# Side-chain requirements of a nanobody against a Paracoccus helix-turn-helix

A surface that mixes acidic groups, aromatic rings and exposed backbone poses a difficult chemical problem, since a binder must cover its nonpolar parts while compensating polar atoms for the water they lose. The site studied here, on the helix-turn-helix of a DDE superfamily endonuclease from Paracoccus, was of this kind.

Target sequence: MSQERIFDRRRSASVARRGHVHAIDRDAFLRRWSLLMIASFSTREQCAVYFDVTYQTSCNWFDGLCRPYGDIVDHAVATLPRYAEIMQGR

Starting nanobody (VHH, 121 residues): EVQLVESGGGVVQPGGSLRLSCAASGFTFRITIMYWYRQAAGIERELIARISWRGRAKYVDSVKGRFTISRDNSENTMYLQMNSLRAEDTGLYYCAALEFIFGSPSNVKYWGQGTLVTVSS

Predicted starting complex, target first:
Amino acid sequence: MSQERIFDRRRSASVARRGHVHAIDRDAFLRRWSLLMIASFSTREQCAVYFDVTYQTSCNWFDGLCRPYGDIVDHAVATLPRYAEIMQGR
Amino acid sequence: EVQLVESGGGVVQPGGSLRLSCAASGFTFRITIMYWYRQAAGIERELIARISWRGRAKYVDSVKGRFTISRDNSENTMYLQMNSLRAEDTGLYYCAALEFIFGSPSNVKYWGQGTLVTVSS
């Protein structure tokens, strides 16, 4: 649970190669996942049915509030036509 | 082209059992949500069971505990085991596969032709 600041976590990321900038990389993934969900489904309910997750999980994805587990990502890579464009920056 | 072929229907007494199969081809079965529907005379087709790409099943209350949906991704086949059959289970049973059209409110379902189940004494 951290609200911070904390945090620091940037400790490593902020100084070394930017690939370890902590909060920025996490935020970018959450924004991209949200964009992918919005681009792929017309409603949060369709998304929930498609991935077999709860409606609340779908809403949290659309709102950029949580990230998917790995099996969900594997399924998205295999099936969503805009995955490479949105998640990988093609 | 997508094909769904149901089999295993027949006549059975109340309390009996049947196992339906749905053989699928023309799409990537293992990633597709699959459904069983049934249609009794004079009633619209109703969903009775669904199985997700993860293999998780959901059922309507009237069949819960008596019917089991399952899938075998290596044989591209879905099953419905029906136990403790009742007269109200009589009807035409269809399998269906869902194709999402991403970025659209529309989805396409592909349907089999159905297999008849008659429960009579």

All structures and binding effects described here were computed, not measured. Each design applied one or more swaps to the current lead, the best design up to that point. Residues are numbered sequentially along each chain, without an antibody numbering scheme.

## CDR2 and CDR1 against the target's D52 and H75

R54F was predicted to leave the binder holding the target less tightly than the starting design did. In CDR2, R54 had formed a salt bridge with target D71, rested against target D52 and hydrogen-bonded to its backbone. A phenyl ring offers neither charge nor a hydrogen-bond donor, which may explain the loss, although the variant could not be placed reliably.

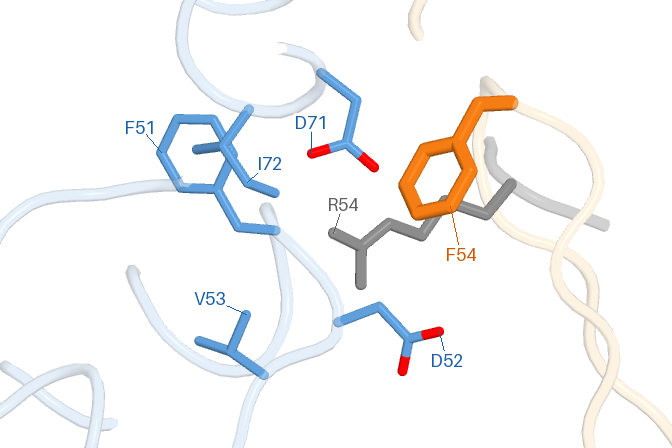
R54F near target D52 and D71, with the old side chain gray, the new one orange and target residues blue. These views use one predicted model apiece and draw its polar contacts as dashes; the description keeps to bonds found in a majority of the models.

For the S52P design, the computed result was a loss of binding. Binder S52, also in CDR2, had touched and hydrogen-bonded to target D52. No dependable structure emerged, but proline removes the hydroxyl and restricts the backbone, and either change could have been responsible.

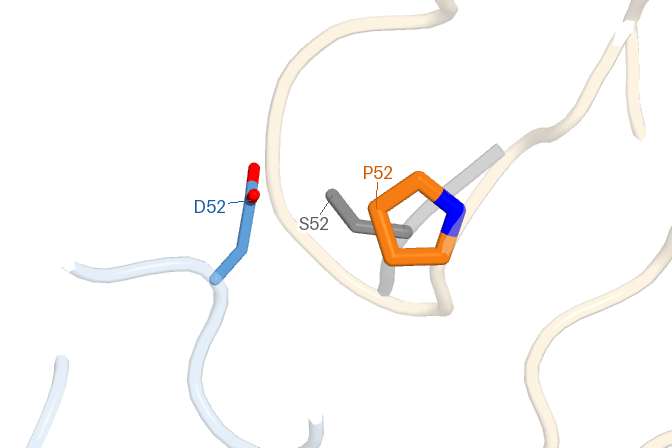
S52P in the binder, beside target D52.

With I31L, predicted binding improved greatly, and this design became the current lead. Both isomers lay against target H75 and T79 from CDR1, but L31 added a hydrogen bond from its backbone to H75. Moving the branch point away from the backbone may have let the loop settle more favorably. Elsewhere, binder R50 exchanged its salt bridge with target D52 for contact with target V49, and CDR3 contacts rearranged, bringing binder L98 onto target Y50.

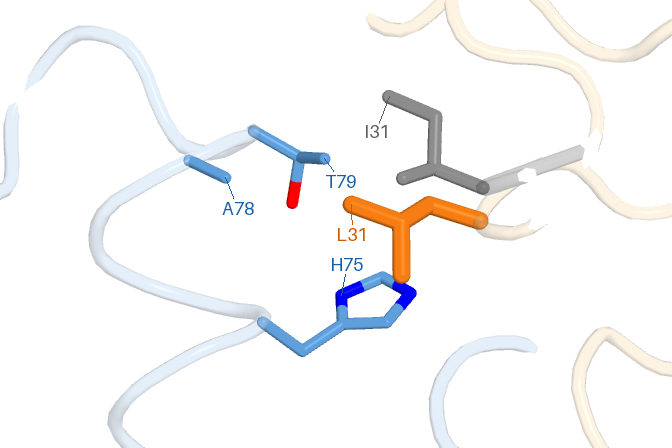
I31L with target H75, A78 and T79.

R54I was expected to leave the binder far more weakly attached than the current lead. It removed the arginine that engaged target D52 and D71, and yielded no trustworthy pose. As aromatic and aliphatic replacements had both fared badly, this acidic patch appeared to favor arginine's charge and hydrogen bonding.

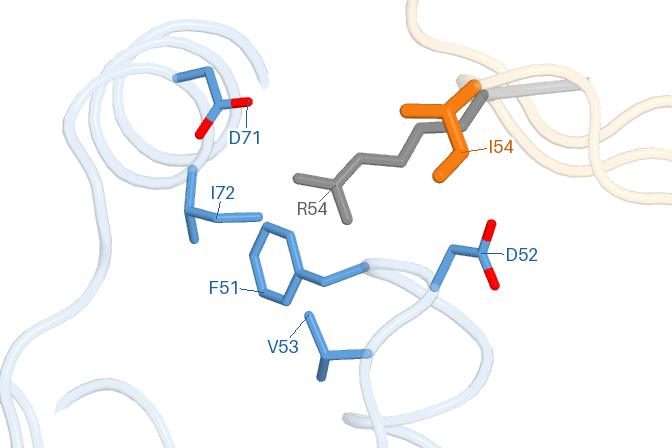
R54I with target F51, D52 and D71.

When W53L was examined, the result was a large loss in modelled binding. This CDR2 tryptophan had contacted target F51, D71 and H75 while hydrogen-bonding to the F51 backbone. Leucine lacks both the broad ring and its NH donor, a plausible cause, though its own placement remained uncertain.

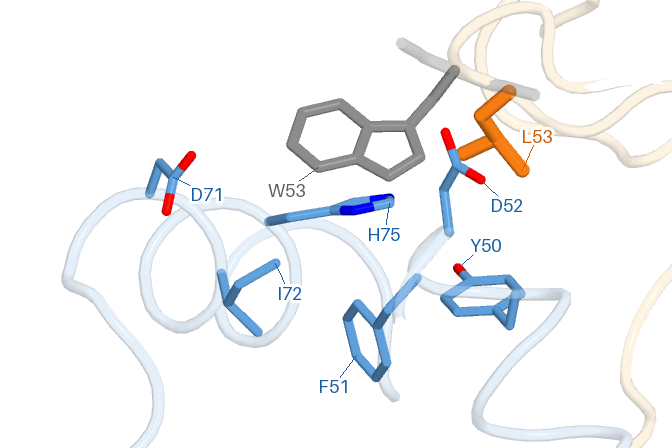
W53L among target F51, D71 and H75.

With R54I/F102P, predicted binding deteriorated sharply, and no reliable complex was obtained. Binder F102, in CDR3, had only grazed target P81 in the current lead, whereas R54 had held the salt bridge to target D71. R54I had already been very damaging alone, so the proline's effect could not be judged.

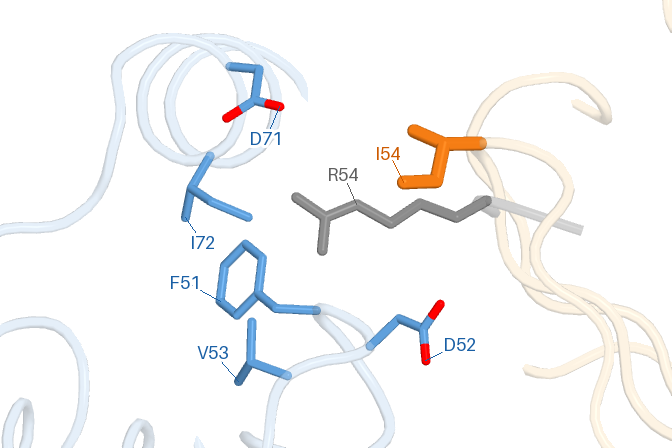
The R54I swap of R54I/F102P, near target D52 and D71.

## CDR1 and CDR3 around the target's T79 and Y50

L31W was predicted to leave the binder holding the target about as tightly, and leucine was retained. Tryptophan kept contact with target H75 and T79 and reached D74 and A78, but lacked the backbone hydrogen bond to H75. Among other shifts, binder I33 and L98 left target Y50, so gains and losses may have cancelled.

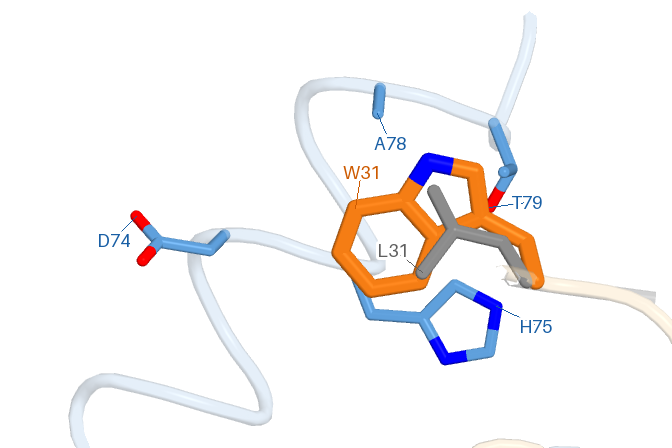
L31W with target D74, H75, A78 and T79.

For L31D/F100V, the outcome was a large loss in computed binding. Binder D31 still touched target H75 and T79, without the backbone hydrogen bond. In CDR3, V100 kept target F41 and Y50 but lost phenylalanine's contacts with L80 and P81. Partial burial of a charge or reduced nonpolar coverage could each have contributed, and neither swap was tested alone.

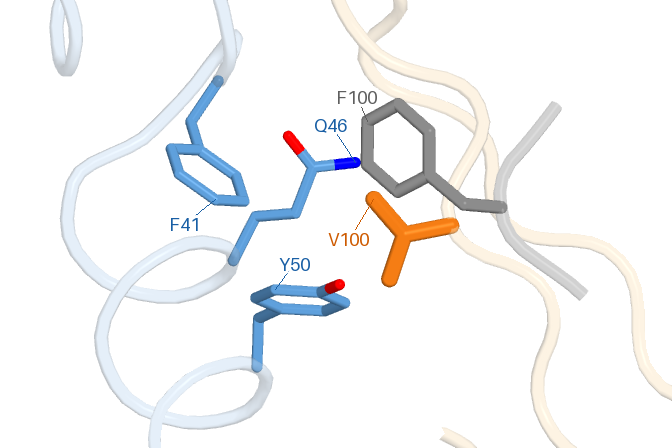
F100V with target F41, Q46 and Y50, the old binder superimposed on the new pose.

With P105D, predicted binding held roughly steady, and the swap was not kept. This CDR3 proline had only brushed target Q46, while aspartate hydrogen-bonded to target S42. Neighboring contacts were both gained and lost, and the new bond may merely have repaid the cost of drawing a carboxylate out of water.

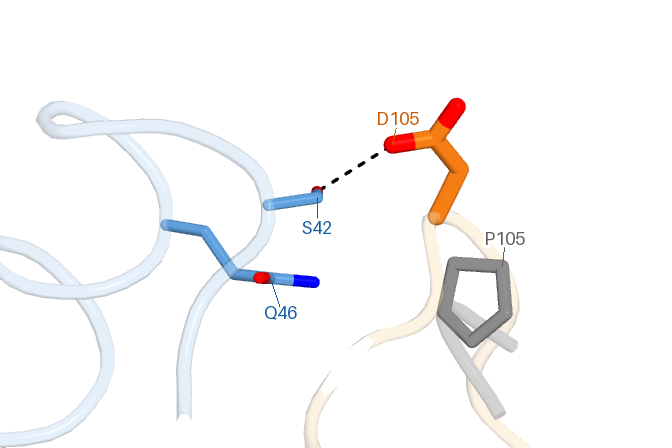
P105D with target S42 and Q46, the old binder overlaid on the new pose.

L98F was expected to leave affinity about where it was, so the current lead stood. Either side chain at this CDR3 position rested on target Y50 alone, suggesting that the larger ring found no further surface to use.

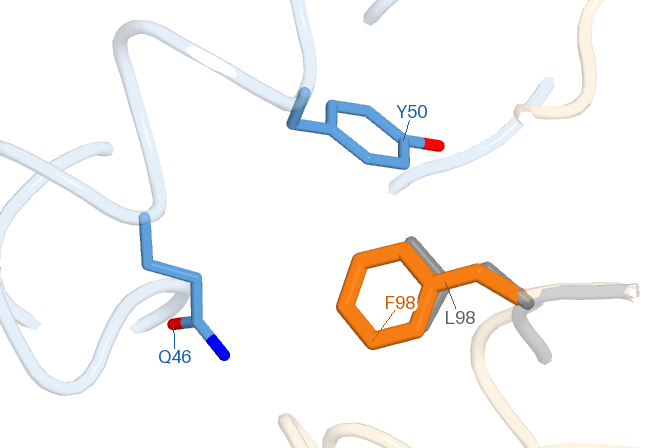
L98F beside target Q46 and Y50.

## The target's I38 to S42 segment and neighboring Y50

When T32M/S104R was examined, the result was a gain in predicted binding, and both swaps were carried forward. In CDR1, T32 had made no persistent contact, whereas methionine reached target Y50 and T79. In CDR3, S104 had scarcely met target S40. Arginine lay along target A39 and S40 and hydrogen-bonded to S42 and to the backbone of I38, A39 and F41. Its donors plausibly suited the carbonyls exposed at this helix end, but this design alone could not apportion the credit.

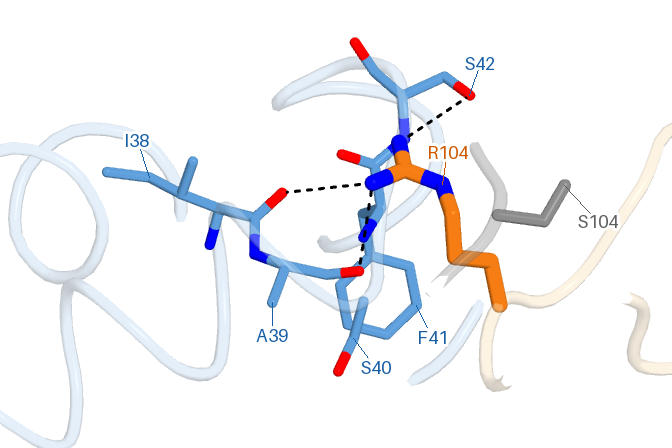
S104R along target I38 to S42, the old binder superimposed on the new pose.

With P105V, modelled binding improved, giving a new current lead. Proline had by then lain against target S40 and F41, with a backbone hydrogen bond to Q46. Valine contacted F41 and Q46 and formed a main-chain hydrogen bond with the S40 backbone, while binder F100 regained target L80. Freeing a backbone NH may have helped, but aspartate had offered one too, so valine's nonpolar side chain or the newer background probably also mattered.

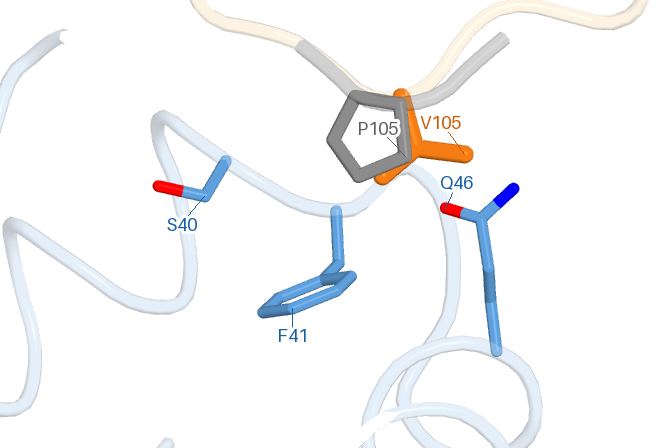
P105V with target S40, F41 and Q46.

M32T was predicted to leave the binder holding the target far less tightly. Restoring threonine removed the contacts with target Y50 and T79. This reversion isolated position 32 and suggested that methionine's long, flexible side chain spanned a gap that a short polar one could not.

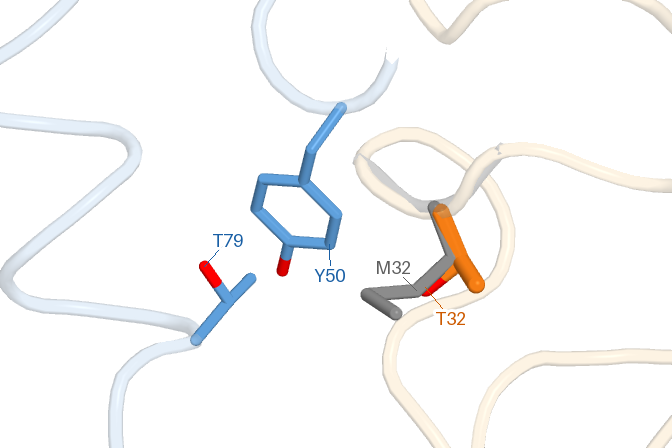
M32T with target Y50 and T79.

For R104K, computed binding was roughly at parity with the current lead, which kept arginine. Lysine preserved the hydrogen bonds to the backbone of target I38 and F41, lost that to A39, and lay against S40 and F41. Either long cationic donor apparently served this site.

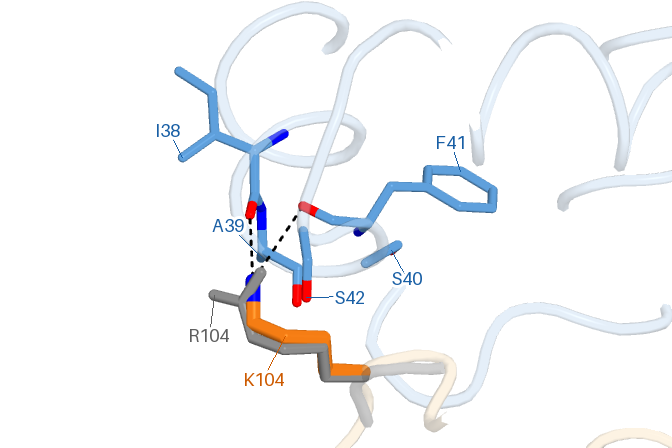
R104K along target I38 to S42.

## The target's D52, T79 and S40 across the CDR loops

With S52K, predicted binding deteriorated severely. The swap removed the serine that hydrogen-bonded to target D52, and no credible pose was found. Although lysine might seem a natural partner for aspartate, this result and that of S52P suggested a need for a small hydrogen-bonding residue.

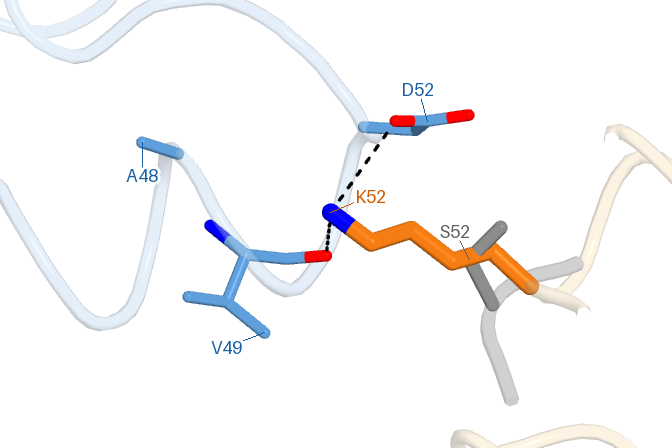
S52K in the binder, near target A48, V49 and D52.

L31S was expected to loosen binding greatly. Serine kept target T79 but lost both the packing and the backbone hydrogen bond with H75. The binder shifted, gaining some contacts through W53 and F100 while M32 left target Y50 and T79. Leucine's bulk may therefore have helped to position its neighbor.

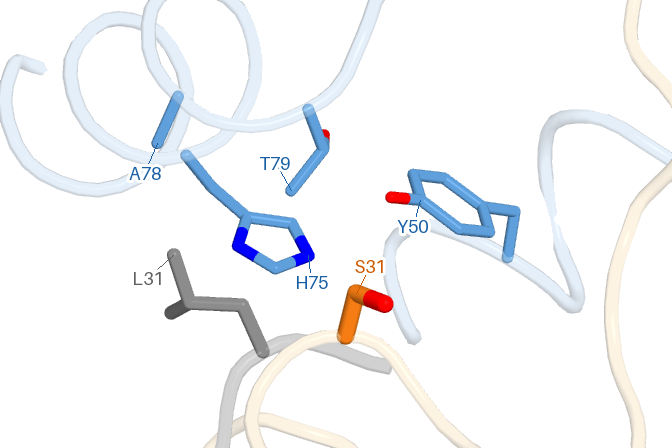
L31S with target Y50, H75, A78 and T79.

For M32S/V105P, the result was a large loss in modelled binding. Binder S32 did not maintain methionine's contacts with target Y50 and T79. Binder P105 touched target A39, S40 and F41 but lacked valine's backbone bond to S40. Earlier single swaps suggested that both changes were costly, though their shares here were unresolved.

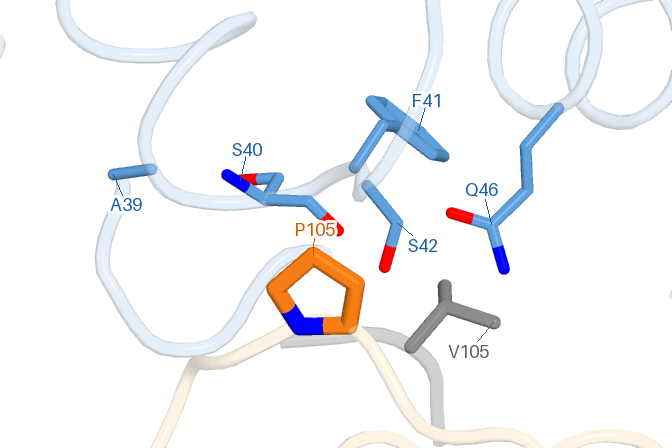
The V105P swap of M32S/V105P, near target A39, S40, F41 and Q46.

## The interface as a whole

The best design overall carried I31L/T32M/S104R/P105V. It was predicted to bind far better than the starting nanobody, and its interface was modelled with confidence.

Final sequence: EVQLVESGGGVVQPGGSLRLSCAASGFTFRLMIMYWYRQAAGIERELIARISWRGRAKYVDSVKGRFTISRDNSENTMYLQMNSLRAEDTGLYYCAALEFIFGRVSNVKYWGQGTLVTVSS

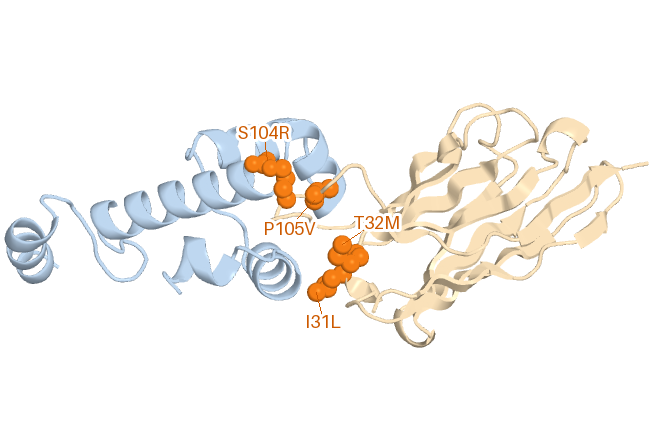
The final complex, with the target pale blue, the binder pale orange and side chains that differ from the start as orange spheres.

The predictions favored a binder that met each part of this site with different chemistry. In CDR2, they favored a small hydrogen-bonding S52 against target D52, the ring and donor of W53 against target F51 and H75, and cationic R54 against target D71. In CDR1, they favored substantial nonpolar side chains, with leucine (or tryptophan) rather than isoleucine at 31 on target H75 and T79, and methionine at 32 reaching target Y50. In CDR3, the preferred designs combined F100 on target Y50, arginine or lysine at 104 facing exposed target backbone, and valine at 105 beside target S40 and F41.

Extra aromatic bulk at binder positions 31 and 98 brought no predicted benefit. The predictions argued against hydrophobic replacements at 54, leucine at 53, proline or lysine at 52, short polar residues at 31 or 32, and a return to proline at 105.